# Nanobody variants against a bacterial sortase

Target, a bacterial sortase: MKVYHGSSAVVNKPDIKFSRKNLDFGKGFYVTSYQEQAENWAKRKALRKGTAPIVSAYTLNEDFDRFQILRFEQDNKAWIDFVCACRSGKDIYRNYDIIIGSVANDKVYTAVDMYYRGIWDIERTLSEIKYYKMNDQYCLITQQFIDAKLLFIDSYEVAL

Starting nanobody (VHH): EVQLVESGGGVVQPGRSLRLSCAASGFTFSLAVMHWVRQAPGKGLEWIGNILVGDLTNYNPSLKSLVTISRDDSTNTLYLQMNSLRAEDTAIYYCARAKGLTVTSDIGGLAYWGKGTLVTVSS

Predicted structure:
């Protein structure tokens, strides 16, 4: 399948040792199947850093045989609890090779943060996030998985 | 070889509680997403819930007040606690997991199933 990464530079050889920690699914290389989502991410990063918005495109080999996978098909309680744990620095993601699910946008992030702080219960939190769809993220956690399954295609600069 | 063996079924009176077990082998149990599914006589499969890393759970909303899923990674055992049982809870109960991919809430992707354990709720 074709996947995309939005950033400030071409990423032809992703290296997870340079990735940030405490993200939705922990430390890893993040891609999406939605080209527009990657473009929007690239634009936000370019605006923040004063750089060109770049999208890198890849083929992701979907034969995940021999790799440890976690897939969230719905924005449910377990997805919220997992994202909260990862964002708080817990390592529950560490023994997986790839984790797949929805992205927590700014409004979803606010709802998740309110739940994490104990201000909202799970039912209120789920009620607030159910309207945010048509996105995904693939967190590639191990370099072994990236080297085996992710093939760089090309890159381009996003028109502002 | 993935193996799943359910136990703990039997005849129970309405209003009583029952705990089912699923012994797992042939895979890394602690990383798996494990599911409970049931099939009442003459009905389709009904997803009960699942459990994943860190003991995080999801439940079928219609059942969430009646069931609790837990596991013991030291014994590779999945559990289903059922409370206040009703005649409509009479079913074959299965534990299951996905093949090659972990699925968090969809029974269509479940490839490995136990043979099931029968629970009969009867007065």
């Amino acid at each position: 399948m074709k996947v995309y990464h939005g950033s400030s530079a071409v990423v032809n050889k992703p290296d997870i040792k340079f990735s940030r920690k405490n993200l939705d699914f922990g430390k890893g290389f993040y891609v999406t199947s939605y080209q527009e989502q990657a473009e929007n991410w690239a634009k936000r990063k370019a605006l923040r850093k004063g750089t060109a918005p770049i999208v890198s495109a890849y083929t992701l080999n979907e034969d995940f045989d021999r790799f440890q996978i976690l897939r969230f098909e719905q924005d449910n309680k377990a997805w919220i609890d997992f994202v909260c744990a990862c964002r708080s620095g817990k390592d529950i993601y560490r023994n997986y090779d790839i984790i797949i699910g929805s992205v927590a946008n700014d409004k979803v992030y606010t709802a998740v943060d309110m739940y994490y702080r104990g201000i909202w219960d799970i039912e209120r939190t789920l009620s607030e996030i159910k309207y945010y769809k048509m996105n995904d993220q693939y967190c590639l956690i191990t370099q072994q998985f990236i080297d085996a399954k992710l093939l760089f295609i090309d890159s381009y600069e996003v028109a502002l | 070889e993935v193996q799943l063996v359910e136990s703990g079924g039997g005849v129970v009176q309405p209003g009583r509680s029952l705990r089912l077990s699923c012994a797992a082998s042939g895979f890394t149990f602690s990383l798996a997403v494990m599911h409970w599914v049931r099939q009442a006589p003459g009905k389709g499969l009904e997803w009960i819930g699942n459990i994943l890393v860190g003991d995080l759970t999801n439940y079928n909303p219609s059942l969430k007040s009646l069931v609790t899923i837990s596991r013991d990674d030291s014994t590779n055992t999945l559990y289903l606690q059922m409370n206040s049982l009703r005649a409509e809870d009479t079913a074959i109960y299965y534990c299951a997991r996905a093949k090659g991919l972990t699925v968090t809430s969809d029974i269509g992707g479940l490839a490995y199933w136990g043979k099931g354990t029968l629970v009969t709720v009867s007065s």

The site covered a target strand from Gln68 to Phe72, a helical face bearing Lys77, Ala78, Asp81 and Phe82, and nearby loops that included Ile92, Asn95 and Tyr96. In the starting design, the binder's CDR2 lay against the helical face, CDR1 met Gln68, Asn95 and Tyr96, and CDR3 reached Ile69 and Gln74. Residues are numbered sequentially along each chain, without an antibody numbering scheme.

All structures and binding effects here were computed, and none is an experimental finding. Each round applied an edit to the parent, meaning the best design up to that point.

## CDR2 and the surface around target Phe82

Round 1 made L56G. By the model's reckoning, this variant was a far weaker binder than the parent. Binder Leu56 had rested against target Ala78, Asp81 and Phe82, whereas the variant could not be placed reliably. Glycine has no side chain and loosens the backbone, so it probably left this patch uncovered. The parent was kept.

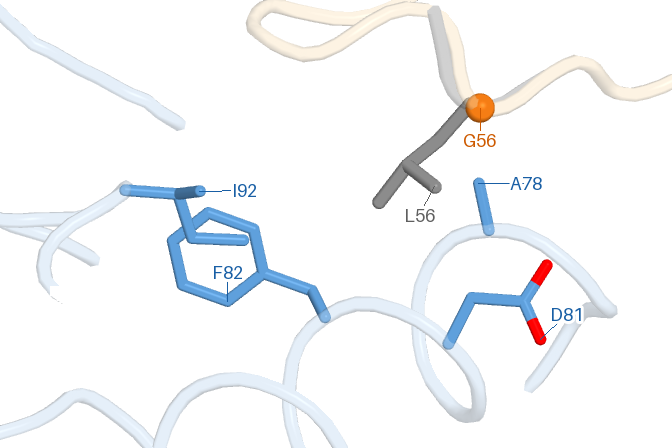
L56G laid onto the parent's pose, with the old side chain gray, the new residue orange, and target Ala78, Asp81, Phe82 and Ile92 blue. The close-ups each come from a single predicted structure, whose polar contacts are dashed; the description keeps to bonds found in a majority of the models.

Round 2 tested V53Q, and the call was that predicted binding went down. Binder Val53 had sat among target Phe82, Ile92 and Tyr96, a largely nonpolar cluster. No dependable structure emerged for the variant, but a glutamine amide would plausibly lose its water there without finding good hydrogen-bond partners. Valine stayed.

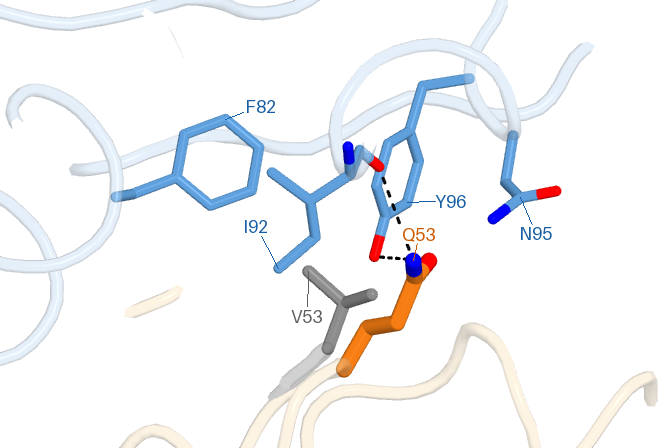
V53Q beside target Phe82, Ile92, Asn95 and Tyr96.

Round 3 tried L56H; binding to the target dropped sharply, per the model. The leucine's contacts with target Ala78, Asp81 and Phe82 gave way to an uncertain arrangement. Histidine is flatter and more polar than leucine, and likely matched this surface poorly. The edit was set aside.

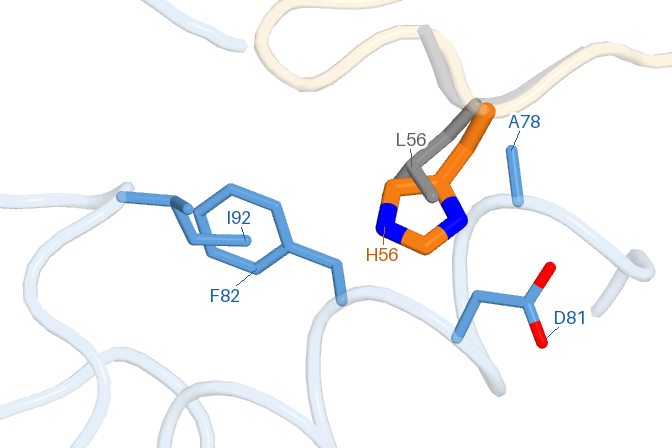
L56H overlaid on the parent's pose, with target Ala78, Asp81, Phe82 and Ile92.

With V53F applied in round 4, binding was predicted to be greatly reduced. Phenylalanine preserved the nonpolar character of binder Val53, yet gave no trustworthy pose and fared worse than glutamine. The space among target Phe82, Ile92 and Tyr96 may be too tight for a rigid ring. The parent stood.

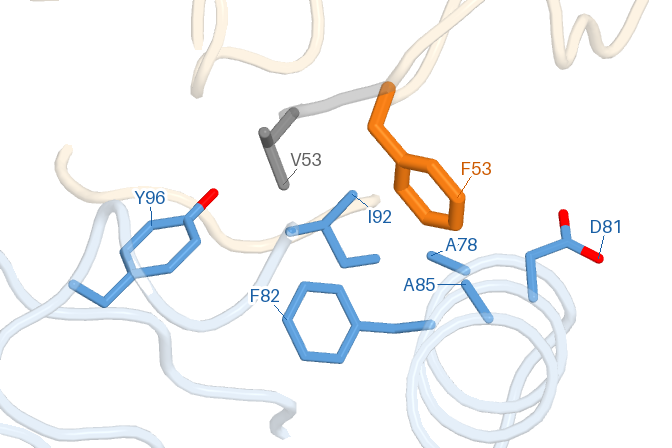
V53F among target Ala78, Asp81, Phe82, Ala85, Ile92 and Tyr96.

In round 5, the computed binding outcome for L56K, compared with the parent, was a large loss. Lysine could in principle pair with target Asp81, but there was no settled structure to support such a salt bridge. Binder Leu56 had also covered target Ala78 and Phe82, where burying a charge would probably be costly. Leucine was retained.

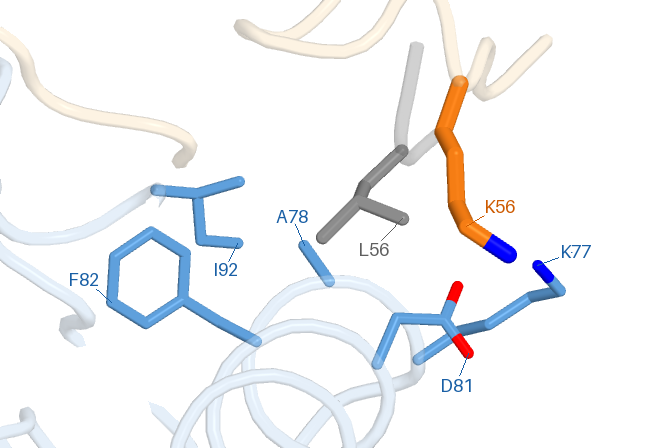
L56K near target Lys77, Ala78, Asp81, Phe82 and Ile92.

Round 6 made L56W, which the model reckoned a much weaker binder than the parent. Tryptophan offered more nonpolar surface to target Ala78, Asp81 and Phe82, but its placement was unresolved. Hydrophobicity alone seemed insufficient, perhaps because the indole was too bulky for the leucine's space. The edit was dropped.

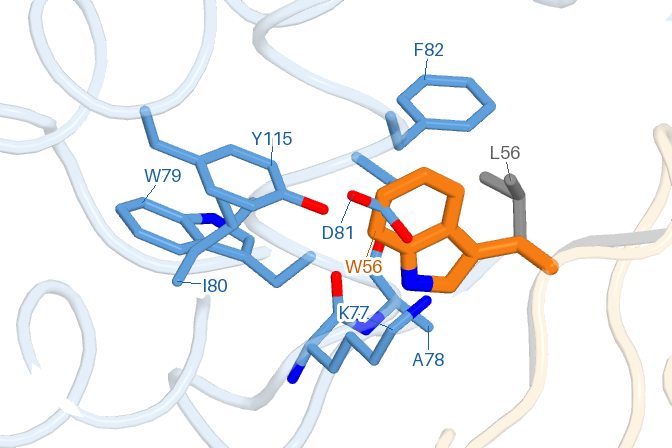
L56W laid onto the parent's pose, with target Lys77 through Phe82 and Tyr115.

## CDR1 beside target Tyr96

For L31D in round 7, the call was that predicted binding went far down. Binder Leu31 had leaned on target Gln68, Asn95 and Tyr96, and its backbone had hydrogen-bonded to Tyr96. The variant's contacts could not be assigned. Aspartate is short, charged and strongly hydrated, so it probably could not replace the leucine's packing. The parent was unchanged.

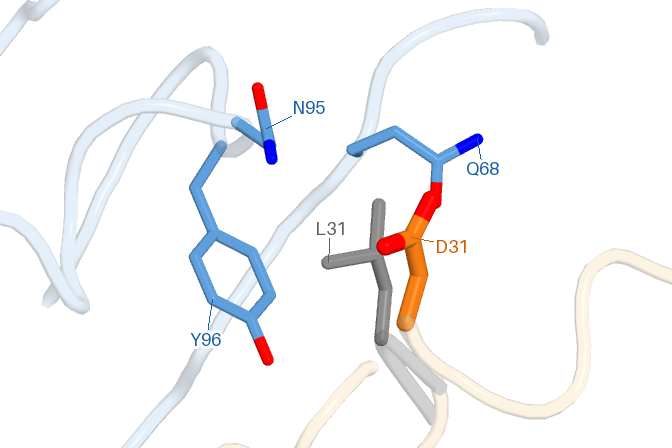
L31D superposed on the parent's pose, with target Gln68, Asn95 and Tyr96.

## CDR2 along the target helix

Round 8 tried L56V; binding fell steeply, per the model. Even this conservative edit left the binder without a well-defined pose. Valine is aliphatic like leucine, but it is shorter and branches closer to the backbone, so it may not have reached across target Ala78, Asp81 and Phe82. Leucine stayed.

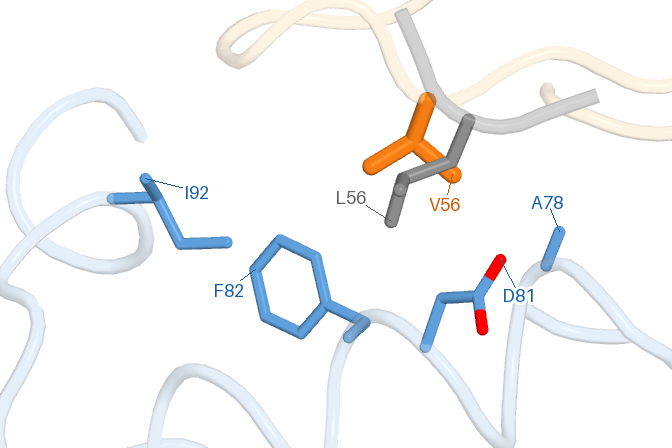
L56V facing target Ala78, Asp81, Phe82 and Ile92.

With T57W applied in round 9, binding was predicted to be enhanced. Binder Thr57 had only grazed target Lys77 and Ala78, whereas Trp57 packed against Lys77. An indole suits lysine's long hydrocarbon stem and can also interact favorably with its charge. Contacts appeared in CDR3 too: binder Val103 formed a backbone-to-backbone hydrogen bond with target Glu73, and binder Thr104 settled against the same residue. The benefit may therefore have been partly indirect. This variant became the parent.

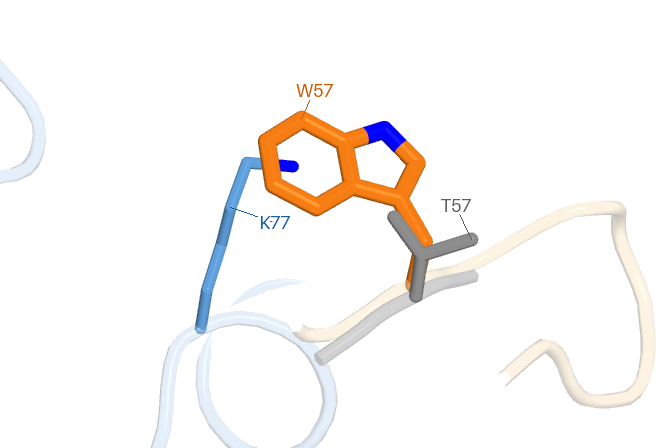
T57W next to target Lys77.

## CDR3 near target Phe64 and Ile69

In round 10, the modelled binding outcome for G100W, relative to the parent, was a gain. Binder Gly100 had made no consistent contact with the target, while Trp100 lay against target Phe64 and Ile69. The large ring likely buried nonpolar surface that glycine had left unused. G100W was carried forward alongside T57W.

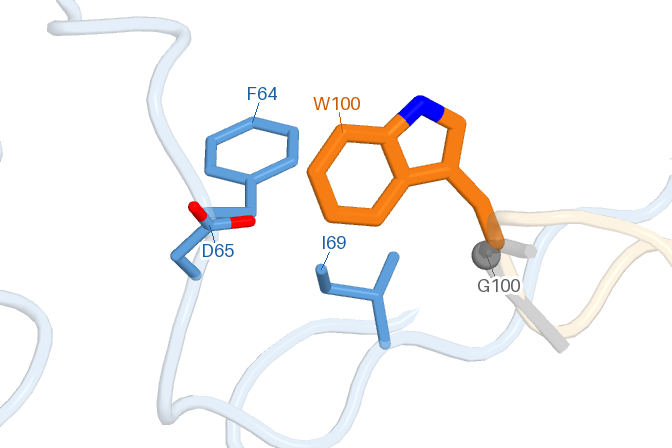
G100W with target Phe64, Asp65 and Ile69.

## CDR2 between strand and helix

Round 11 made L52W. By the model's estimate, the variant bound far more weakly than the parent. Binder Leu52 had bridged target Phe72 on the strand and Ala78 on the helix, and no reliable complex was obtained with tryptophan. Leucine probably filled this space already, leaving little room for an indole. The edit was not kept.

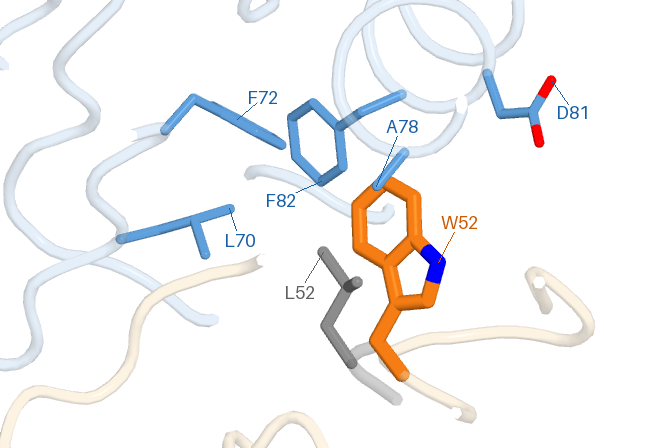
L52W amid target Leu70, Phe72, Ala78, Asp81 and Phe82.

Round 12 applied L56H to the parent carrying both new tryptophans, and the call was that predicted binding went sharply down. Binder Leu56 had still contacted target Ala78, Asp81 and Phe82, and the histidine variant again lacked a clear pose. The added contacts elsewhere apparently could not compensate, and the parent stood.

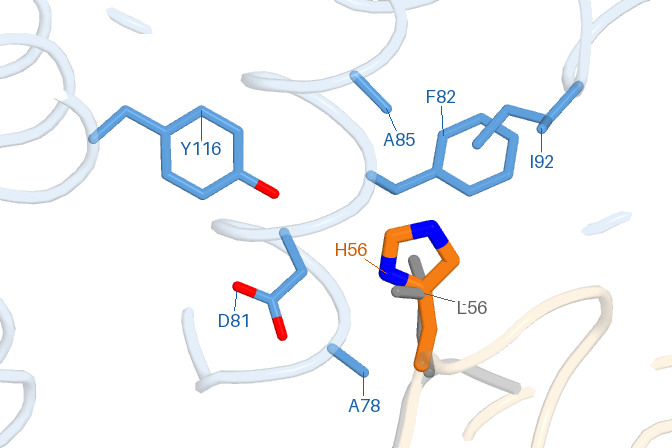
L56H with target Ala78, Asp81, Phe82, Ala85, Ile92 and Tyr116.

Round 13 tried L56N; binding dropped heavily, per the model. Asparagine branches at the same point as leucine but ends in a polar amide. Although its contacts were undetermined, the result suggested that the patch at target Ala78 and Phe82 needed nonpolar chemistry as well as shape. Leucine remained.

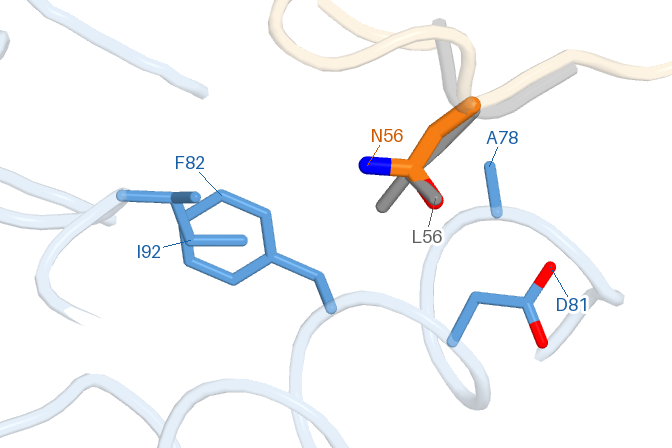
L56N beside target Ala78, Asp81, Phe82 and Ile92.

With L56V applied to this parent in round 14, expected binding was greatly reduced. As in round 8, no convincing pose replaced the leucine's fit against target Ala78, Asp81 and Phe82, consistent with valine being too short. The edit was discarded.

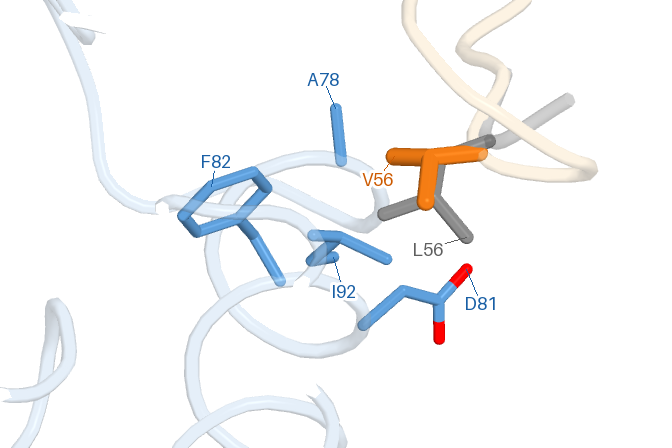
L56V shown with target Ala78, Asp81, Phe82 and Ile92.

## CDR1 and CDR3 around target Leu70

In round 15, the predicted binding outcome for V33E, against the parent, was a large loss. Binder Val33 had only brushed target Leu70, and the variant could not be positioned with confidence, so the contacts did not explain the size of the effect. Glutamate may have put a charge in a sheltered spot or disturbed the neighboring binder loops. Valine was kept.

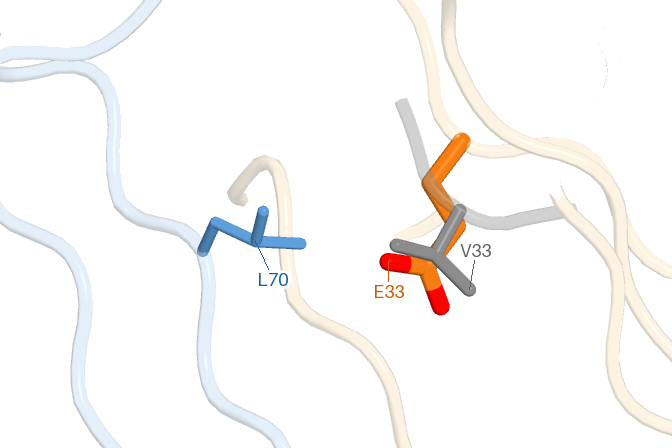
V33E near target Leu70.

Round 16 made L101N. By the model's reckoning, this variant was a far stronger binder than the parent. Binder Leu101 had packed against target Ile69, Leu70 and Tyr96, with a backbone-to-backbone hydrogen bond to Arg71. Asn101 kept that bond and the Leu70 contact, gave up the other packing, and hydrogen-bonded to the backbone of target Ile69. A short amide suits an exposed strand edge, and satisfying that backbone group plausibly outweighed the lost nonpolar contact. The edit was carried forward.

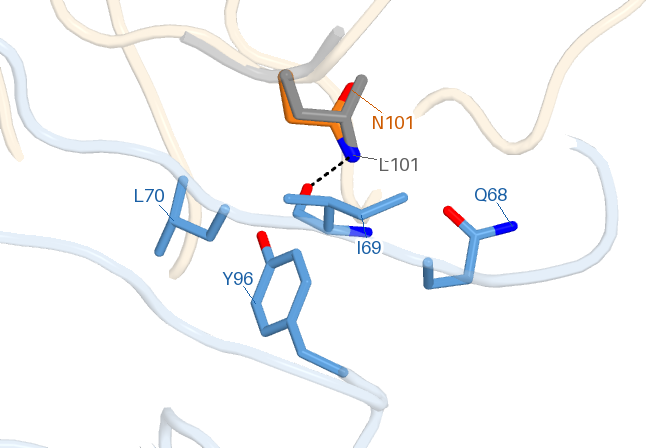
L101N with target Gln68, Ile69, Leu70 and Tyr96.

## The whole interface

The best design combined T57W, G100W and L101N. It ranked far above the start in predicted binding, and its interface was modelled with confidence.

Final nanobody: EVQLVESGGGVVQPGRSLRLSCAASGFTFSLAVMHWVRQAPGKGLEWIGNILVGDLWNYNPSLKSLVTISRDDSTNTLYLQMNSLRAEDTAIYYCARAKWNTVTSDIGGLAYWGKGTLVTVSS

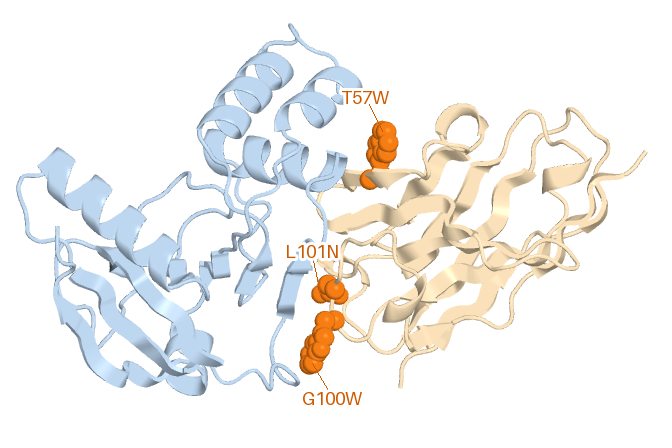
The final complex, with the target pale blue, the binder pale orange, and binder Trp57, Trp100 and Asn101 as orange spheres.

The predictions favored a core of closely fitted aliphatic side chains: binder Leu31 against target Gln68, Asn95 and Tyr96, binder Leu52 against target Phe72 and Ala78, binder Val53 against target Phe82 and Tyr96, and binder Leu56 against target Asp81 and Phe82. Large aromatics were favored at two positions that had made little contact, with binder Trp57 on target Lys77 and binder Trp100 on target Phe64, Asp65 and Ile69.

Along the strand and the following loop, the predictions favored hydrogen bonding. Binder Asn101 and Val103 engaged the target backbone at Ile69, Arg71 and Glu73, while binder Thr104 and Ser105 bonded to target Glu73 and Gln74. Elsewhere, binder Asn58 bonded to the backbone of target Lys77 and Ala78, and binder framework Lys64 formed a salt bridge with target Glu123. Of these binder positions, only 101 was varied.

The edits to avoid, as predicted, were negative charge at binder positions 31 and 33, aromatic bulk at 52, 53 and 56, and polar side chains at 53 and 56. At position 56, every replacement tried, whether smaller, larger, polar or charged, ranked far below leucine.